The starting design is an antibody Fv modelled against a YraN family protein from Gleimia hominis. Its CDR-H3 lies across target loops, with CDR-H1 and CDR-H2 meeting a strand near the target's C-terminus and the light-chain loops covering a patch of charged and nonpolar residues.

Target: MKRTCYALGRAGEDAAANYLRDTLGWRILERNYKRKHCELDIVADDGTQLVVVEVRTRRGSTCGTALESVTEAKLNRLHRGAHQWRCERGVNRGYRVDLLTVSVRGSRADLQLHRGIV

Starting design: VH: QVQLQQPGTELVNPGASLKMSCKTSGYTFTNFPMHWVKQTPGQGLEWIGAIDPLNGKTSYSQKFKGKATLTTDTSSSTAYMQLSSLTSEDSAVYYCARRLGTGLGYWGQGTSVTVSS VL: QIVLTQSPSSLAVSVGEKVTLSCKSSQSLIDDYNNDNYFAWYQQKSGRSPKLLLHWGSERFSGVPDRFTGSGSGTDFTLTISSVKAEDLAVYYCQQSYDDPSTFGGGTKLEIK

Backbone model:
Amino acid sequence: MKRTCYALGRAGEDAAANYLRDTLGWRILERNYKRKHCELDIVADDGTQLVVVEVRTRRGSTCGTALESVTEAKLNRLHRGAHQWRCERGVNRGYRVDLLTVSVRGSRADLQLHRGIV
Amino acid sequence: QVQLQQPGTELVNPGASLKMSCKTSGYTFTNFPMHWVKQTPGQGLEWIGAIDPLNGKTSYSQKFKGKATLTTDTSSSTAYMQLSSLTSEDSAVYYCARRLGTGLGYWGQGTSVTVSS
Amino acid sequence: QIVLTQSPSSLAVSVGEKVTLSCKSSQSLIDDYNNDNYFAWYQQKSGRSPKLLLHWGSERFSGVPDRFTGSGSGTDFTLTISSVKAEDLAVYYCQQSYDDPSTFGGGTKLEIK
Repeated sequence: MKRTCYALGRAGEDAAANYLRDTLGWRILERNYKRKHCELDIVADDGTQLVVVEVRTRRGSTCGTALESVTEAKLNRLHRGAHQWRCERGVNRGYRVDLLTVSVRGSRADLQLHRGIV
Repeated sequence: QVQLQQPGTELVNPGASLKMSCKTSGYTFTNFPMHWVKQTPGQGLEWIGAIDPLNGKTSYSQKFKGKATLTTDTSSSTAYMQLSSLTSEDSAVYYCARRLGTGLGYWGQGTSVTVSS
Repeated sequence: QIVLTQSPSSLAVSVGEKVTLSCKSSQSLIDDYNNDNYFAWYQQKSGRSPKLLLHWGSERFSGVPDRFTGSGSGTDFTLTISSVKAEDLAVYYCQQSYDDPSTFGGGTKLEIK
């Protein structure tokens, strides 16, 4: 069960990237940007703005309780990571933070975008 | 399947106001701004503005500030545009549209507005 | 605001011919980081709403036939129809989404002989 949730998490991030690219028409600029003290799941462009996408994957009753909201501490780390990513890549554009939840039941996945969670 | 439904025709008197609807289905309404576009035979396509149904924030082309007012009703997944102080120059087809990438991927069928002169 | 200039304003061609349509922007529509173009092409048939053909400059929207291709970058964009069909009778518009307000070109009317 726990190992299935970790494997599901990677599959969930793949599903998230495919949804953003194939269903929403976004460009994926980077995935799994990791630095000391920050991590960005997906950096994308929605056609007008840069978007940092936090991906949360859960299986219904089998994966335990996921956080229902993104904490202030997590948001601060996302903003730090976005700032660092922009500096490293030479990007001078503004951005927003979105949450993309991936809920897996059996062979199906339901994706829900929560835009602008600040 | 994404659908945007608009009323087909509106005939209105000069000086009146008109509120037109764009009823959506097939996607999460609050996830995407709604765009509005005016089309006239002589001026082609003109972007009017957009409204973010998540927070109610609007952006307008300068030409349409004071003319158009964009609102939403999230409980019915419906966007609205109100045109004020109608003149014959407001006679046009008005579209609602939802973005996909850098373009407007889904369009209503348009509301044809005729302002009697 | 950004001005898009389309040319020609109209043209007539026979079925099977190759057509190129131009759209020129008053400023670059390109992202410095990714070289992506904030640009789209539309087809509008009489009595119908516009239909997205290409976005990101040259990426076809789902269901758009392969005979429609986009090229160009920055300020100069071209829509090519490799072998025109009778159903391609329409007005073609370009649009930029680089800056607010978003703007459209004046359109190119394609007629089929």

Numbering is sequential along each chain. Binder residues are marked VH or VL, and unmarked residues are the target's. VH N31 and VH G101 hydrogen-bond to the target's backbone, VH D52 pairs with R115, and VL D36 and VL E59 pair with R27. The rings of VL Y38 and VL W56 rest against D45 and G47. All structures, and all verdicts on whether binding improves, declines or holds, come from computation rather than measurement.

Problem: VH G101 shares a backbone hydrogen bond with L24, and VL Y33 lies against L29, W85, R89 and V91. What do VH G101->V and VL Y33->I do together?

Solution: They are predicted to weaken binding greatly, and the parent sequence, meaning the best design so far, is unchanged. The mutant cannot be placed reliably on the target. Valine may crowd the close backbone approach, but neither mutation is tested alone.

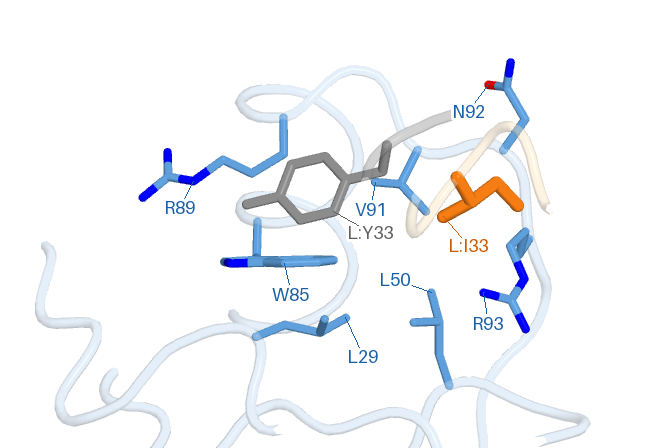
VL Y33->I is overlaid on the parent's pose near L29, W85, R89 and V91, with the old side chain gray, the new one orange and target residues blue. These views use one predicted model apiece and draw its polar contacts as dashes; the text goes by what most predictions agree on, which may be fewer bonds.

Problem: With the same contacts at stake, how do VH G101->P and VL Y33->E fare?

Solution: This mutant also scores far below the parent sequence and is dropped, with no dependable pose. Proline lacks a backbone NH and restricts the loop's shape, which could disturb the bond to L24, though the glutamate may also contribute.

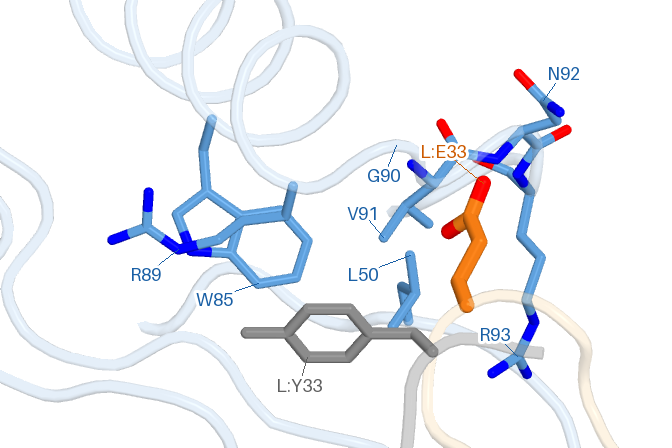
VL Y33->E is overlaid on the parent's pose beside W85, R89, V91 and R93.

Problem: VH P33 grazes R115, while VH D52 forms a salt bridge with it. What follows from VH P33->L with VH D52->G?

Solution: The pair is expected to hurt badly and is discarded. No trustworthy pose emerges. Plausibly, reshaping both neighbours of R115 leaves that arginine poorly accommodated.

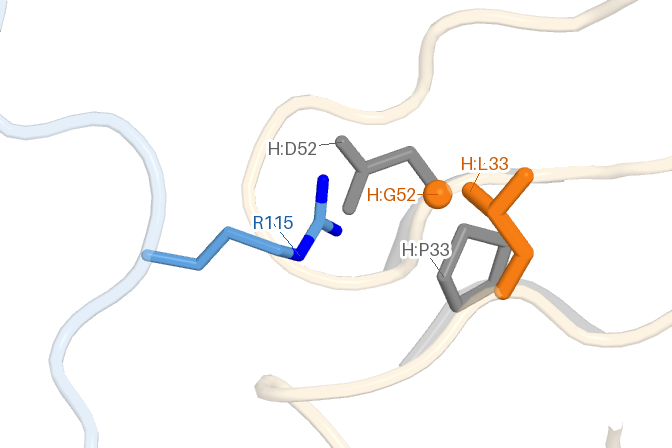
VH P33->L and VH D52->G are superimposed on the parent's pose next to R115.

Problem: VL Y38 hydrogen-bonds to D45 and R93 and presses against D45 and G47. What is the effect of VL Y38->W?

Solution: A large loss of affinity is predicted, so tyrosine stays. The mutant's placement is uncertain, but tryptophan is bulkier and lacks the hydroxyl, so it probably cannot reproduce tyrosine's fit among these charged residues.

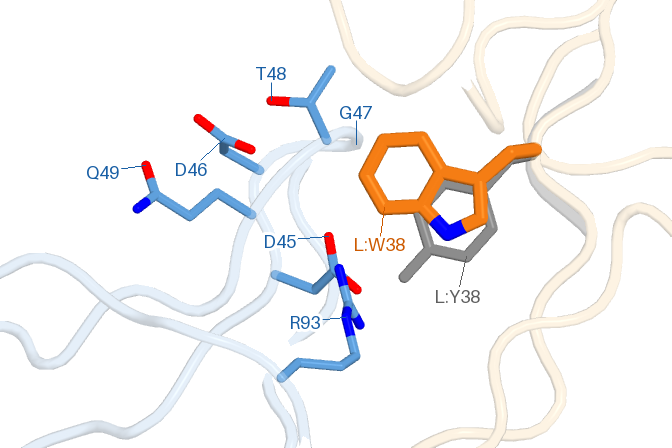
VL Y38->W is laid onto the parent's pose near D45, G47, T48 and R93.

Problem: VH F32 rests on L24. How does VH F32->L compare?

Solution: It outperforms the parent sequence in silico and replaces it. Leucine still touches L24. Nearby, VH T30 gains a hydrogen bond to Q112, and VH N31 gains bonds to Y19 and the L111 backbone, while VH L54 leaves R115 and VH L100 leaves G25. The smaller side chain may let CDR-H1 settle closer to the strand.

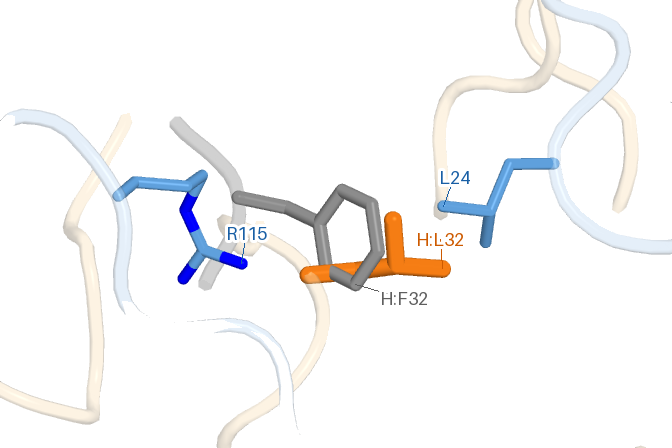
VH F32->L is shown with L24 and R115.

Problem: VH L100 now sits against L24, and VL Y33 still contacts L29, W85, R89 and V91. What happens with VH L100->H and VL Y33->S?

Solution: Binding is predicted to strengthen greatly, and both mutations are carried forward. Histidine touches L24 and G25 and hydrogen-bonds to the T23 backbone, as VH R98 now does too. Serine retains only the V91 contact, and VH R99 trades a salt bridge with D46 for a bond to the G47 backbone. Satisfying backbone groups at the helix end around T23 is a plausible benefit, but the credit cannot be divided between the mutations.

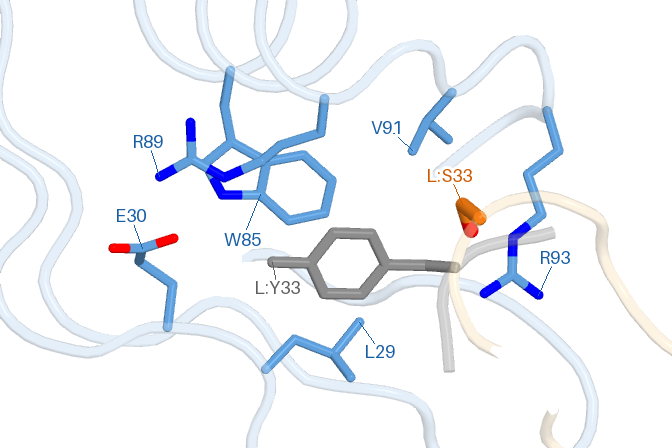
VL Y33->S is shown among L29, W85, R89 and V91.

Problem: VL D36 lies against R27 and forms a salt bridge with it. What does VL D36->L do?

Solution: It is expected to enhance affinity and joins the parent sequence. Leucine contacts R27, L29 and D45. VL S33 exchanges its V91 contact for hydrogen bonds to the R89 and G90 backbone, while VL D31 loses a salt bridge with R93 and VH R99 shifts from G47 to T48. Broader packing, perhaps with less negative charge near D45, seems to outweigh the lost ion pairs.

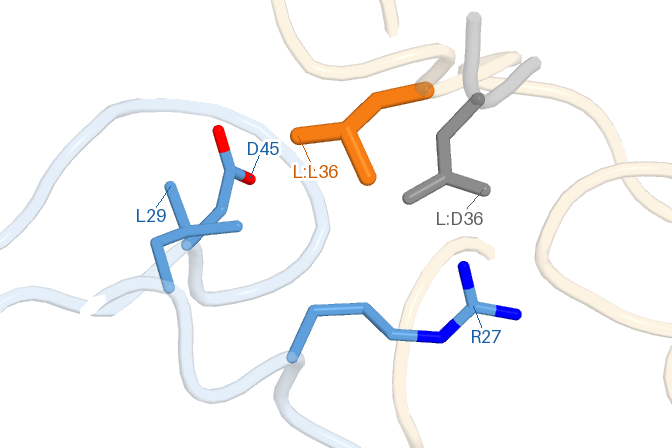
VL D36->L appears beside R27, L29 and D45.

Problem: VH P33 now leans on R115. How does VH P33->G perform?

Solution: It underperforms by a wide margin in silico, so proline is retained. Glycine makes no lasting target contact, and VH N31 loses its hold on Y19, L111 and Q112, despite gains elsewhere at R93 and R115. Proline's rigidity probably keeps CDR-H1 in position.

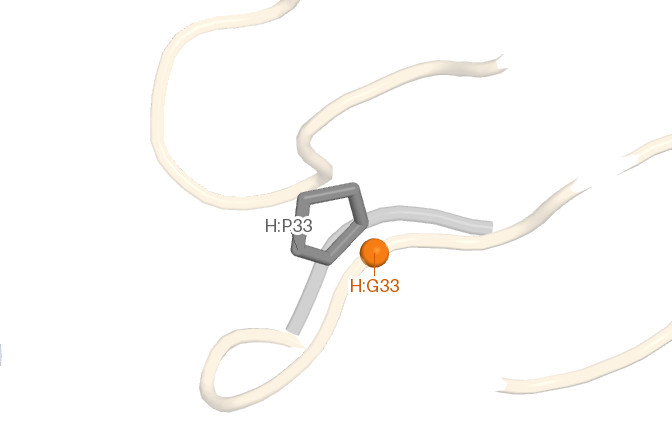
VH P33->G is shown with the old binder laid onto the new pose and no target residue near enough to draw.

Problem: VH T102 touches G47, and VL L36 spans R27, L29 and D45. What comes of VH T102->V with VL L36->G?

Solution: The mutant scores below the parent sequence and is set aside. Valine keeps the G47 contact, but glycine only brushes R27, and VH N31 again parts from Y19, L111 and Q112. Lost leucine packing is a likely cause, although a cost from valine cannot be excluded.

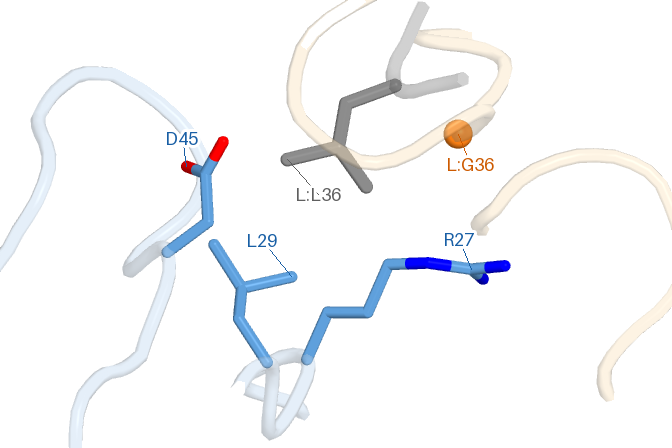
VL L36->G is drawn with R27, L29 and D45.

Problem: What if VL L36->A alone alters the leucine on R27, L29 and D45?

Solution: Alanine is expected to reduce affinity, so leucine remains. The methyl group scarcely reaches R27, and VL S33 loses its bonds to R89 and G90. A nonpolar side chain here apparently needs enough length to span the patch.

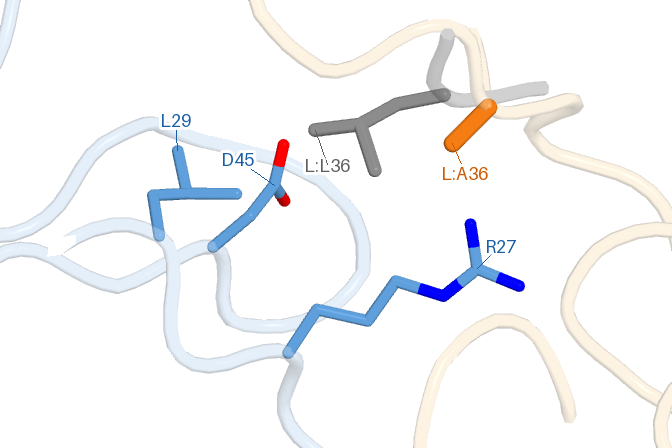
VL L36->A is shown facing R27, L29 and D45.

Problem: VH T30 hydrogen-bonds to Q112. What is the result of VH T30->V?

Solution: Predicted binding is about the same, and the parent sequence stands. Valine gives up the Q112 bond, but its backbone bonds to R115, which may compensate.

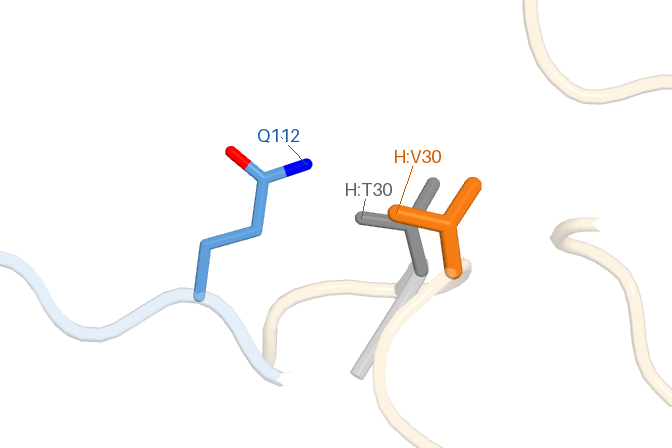
VH T30->V appears next to Q112.

Problem: VH G101 keeps its backbone bond with L24, and VL D31 only skims V91 and R93. How do VH G101->S and VL D31->F fare?

Solution: Together they are expected to hurt, and neither is kept. Serine preserves the L24 bond and touches G25, while phenylalanine rests on R93. However, VH R98 loses its bond to T23, and VL S33 its bonds to R89 and G90. Either mutation could be shifting the loops.

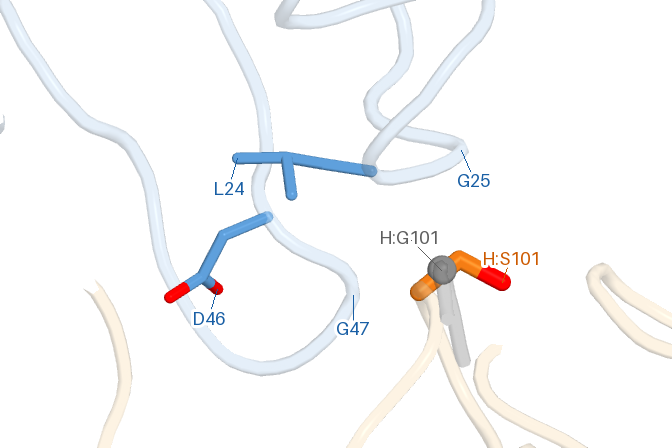
VH G101->S is shown near L24, G25, D46 and G47.

Problem: What does VH G101->S do by itself, at that same backbone contact with L24?

Solution: It also underperforms in silico, so glycine stays. The L24 bond and added G25 contact recur, but VH R98 again loses T23, and VL H55 comes away from G25. Even a small side chain seems to displace its neighbours, consistent with the poor predictions for the valine and proline mutants.

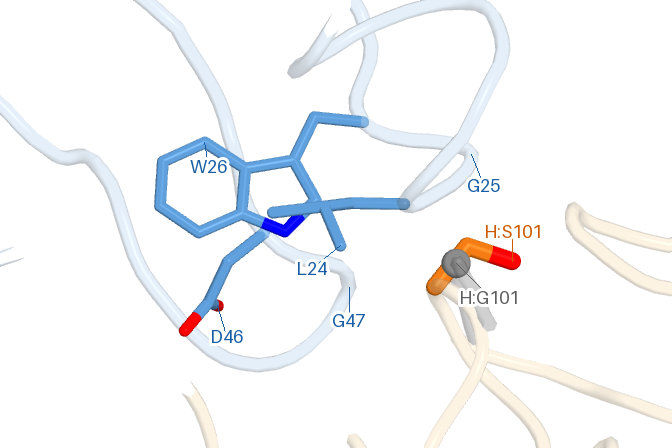
VH G101->S is drawn among L24, G25, W26, D46 and G47.

Problem: VH D52 still forms its salt bridge with R115. How does VH D52->Y compare?

Solution: It scores about level with the parent sequence and is not adopted. Tyrosine lies against R115 and hydrogen-bonds to the backbone of L113 and R115, apparently making up for the lost charge pair.

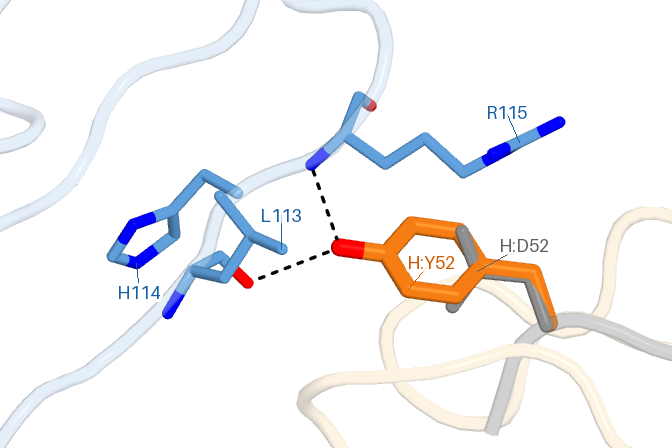
VH D52->Y is shown alongside L113, H114 and R115.

The best design overall carries VH F32->L, VH L100->H, VL Y33->S and VL D36->L. It far outperforms the starting design in silico, and its interface is modelled with confidence.

Final design: VH: QVQLQQPGTELVNPGASLKMSCKTSGYTFTNLPMHWVKQTPGQGLEWIGAIDPLNGKTSYSQKFKGKATLTTDTSSSTAYMQLSSLTSEDSAVYYCARRHGTGLGYWGQGTSVTVSS VL: QIVLTQSPSSLAVSVGEKVTLSCKSSQSLIDDSNNLNYFAWYQQKSGRSPKLLLHWGSERFSGVPDRFTGSGSGTDFTLTISSVKAEDLAVYYCQQSYDDPSTFGGGTKLEIK

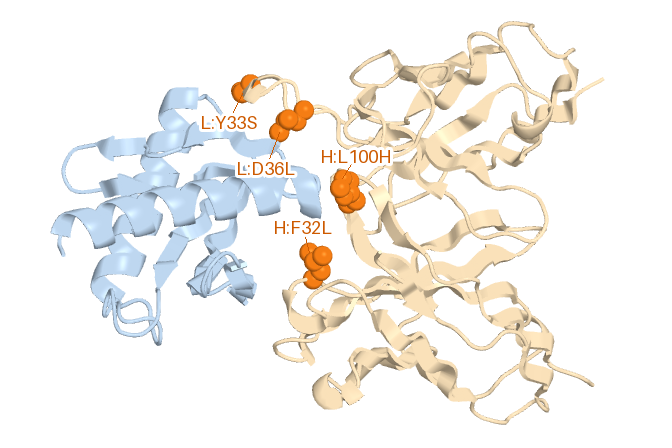
The whole final complex shows the target in pale blue, the binder in pale orange and the side chains that differ from the start as orange spheres.

The predictions favor a binder that hydrogen-bonds to this target's exposed backbone and packs closely beside it. Around T23 to G25, they favor glycine at VH 101, supported by hydrogen-bond donors such as VH R98 and VH H100. Along L111 to R115, they favor the polar VH N31, followed by leucine at VH 32 against L24 and a rigid proline at VH 33. Aspartate and tyrosine serve about equally at VH 52, as do threonine and valine at VH 30.

On the light chain, the preferred choices are a leucine-sized nonpolar group at VL 36 over R27, L29 and D45, and tyrosine at VL 38 by D45 and R93, with a small serine accommodated at VL 33. VL W56 and VL E59 also contact this region but are untested. The models argue against adding a side chain at VH 101, loosening VH 33, shrinking VL 36 or enlarging VL 38 to tryptophan.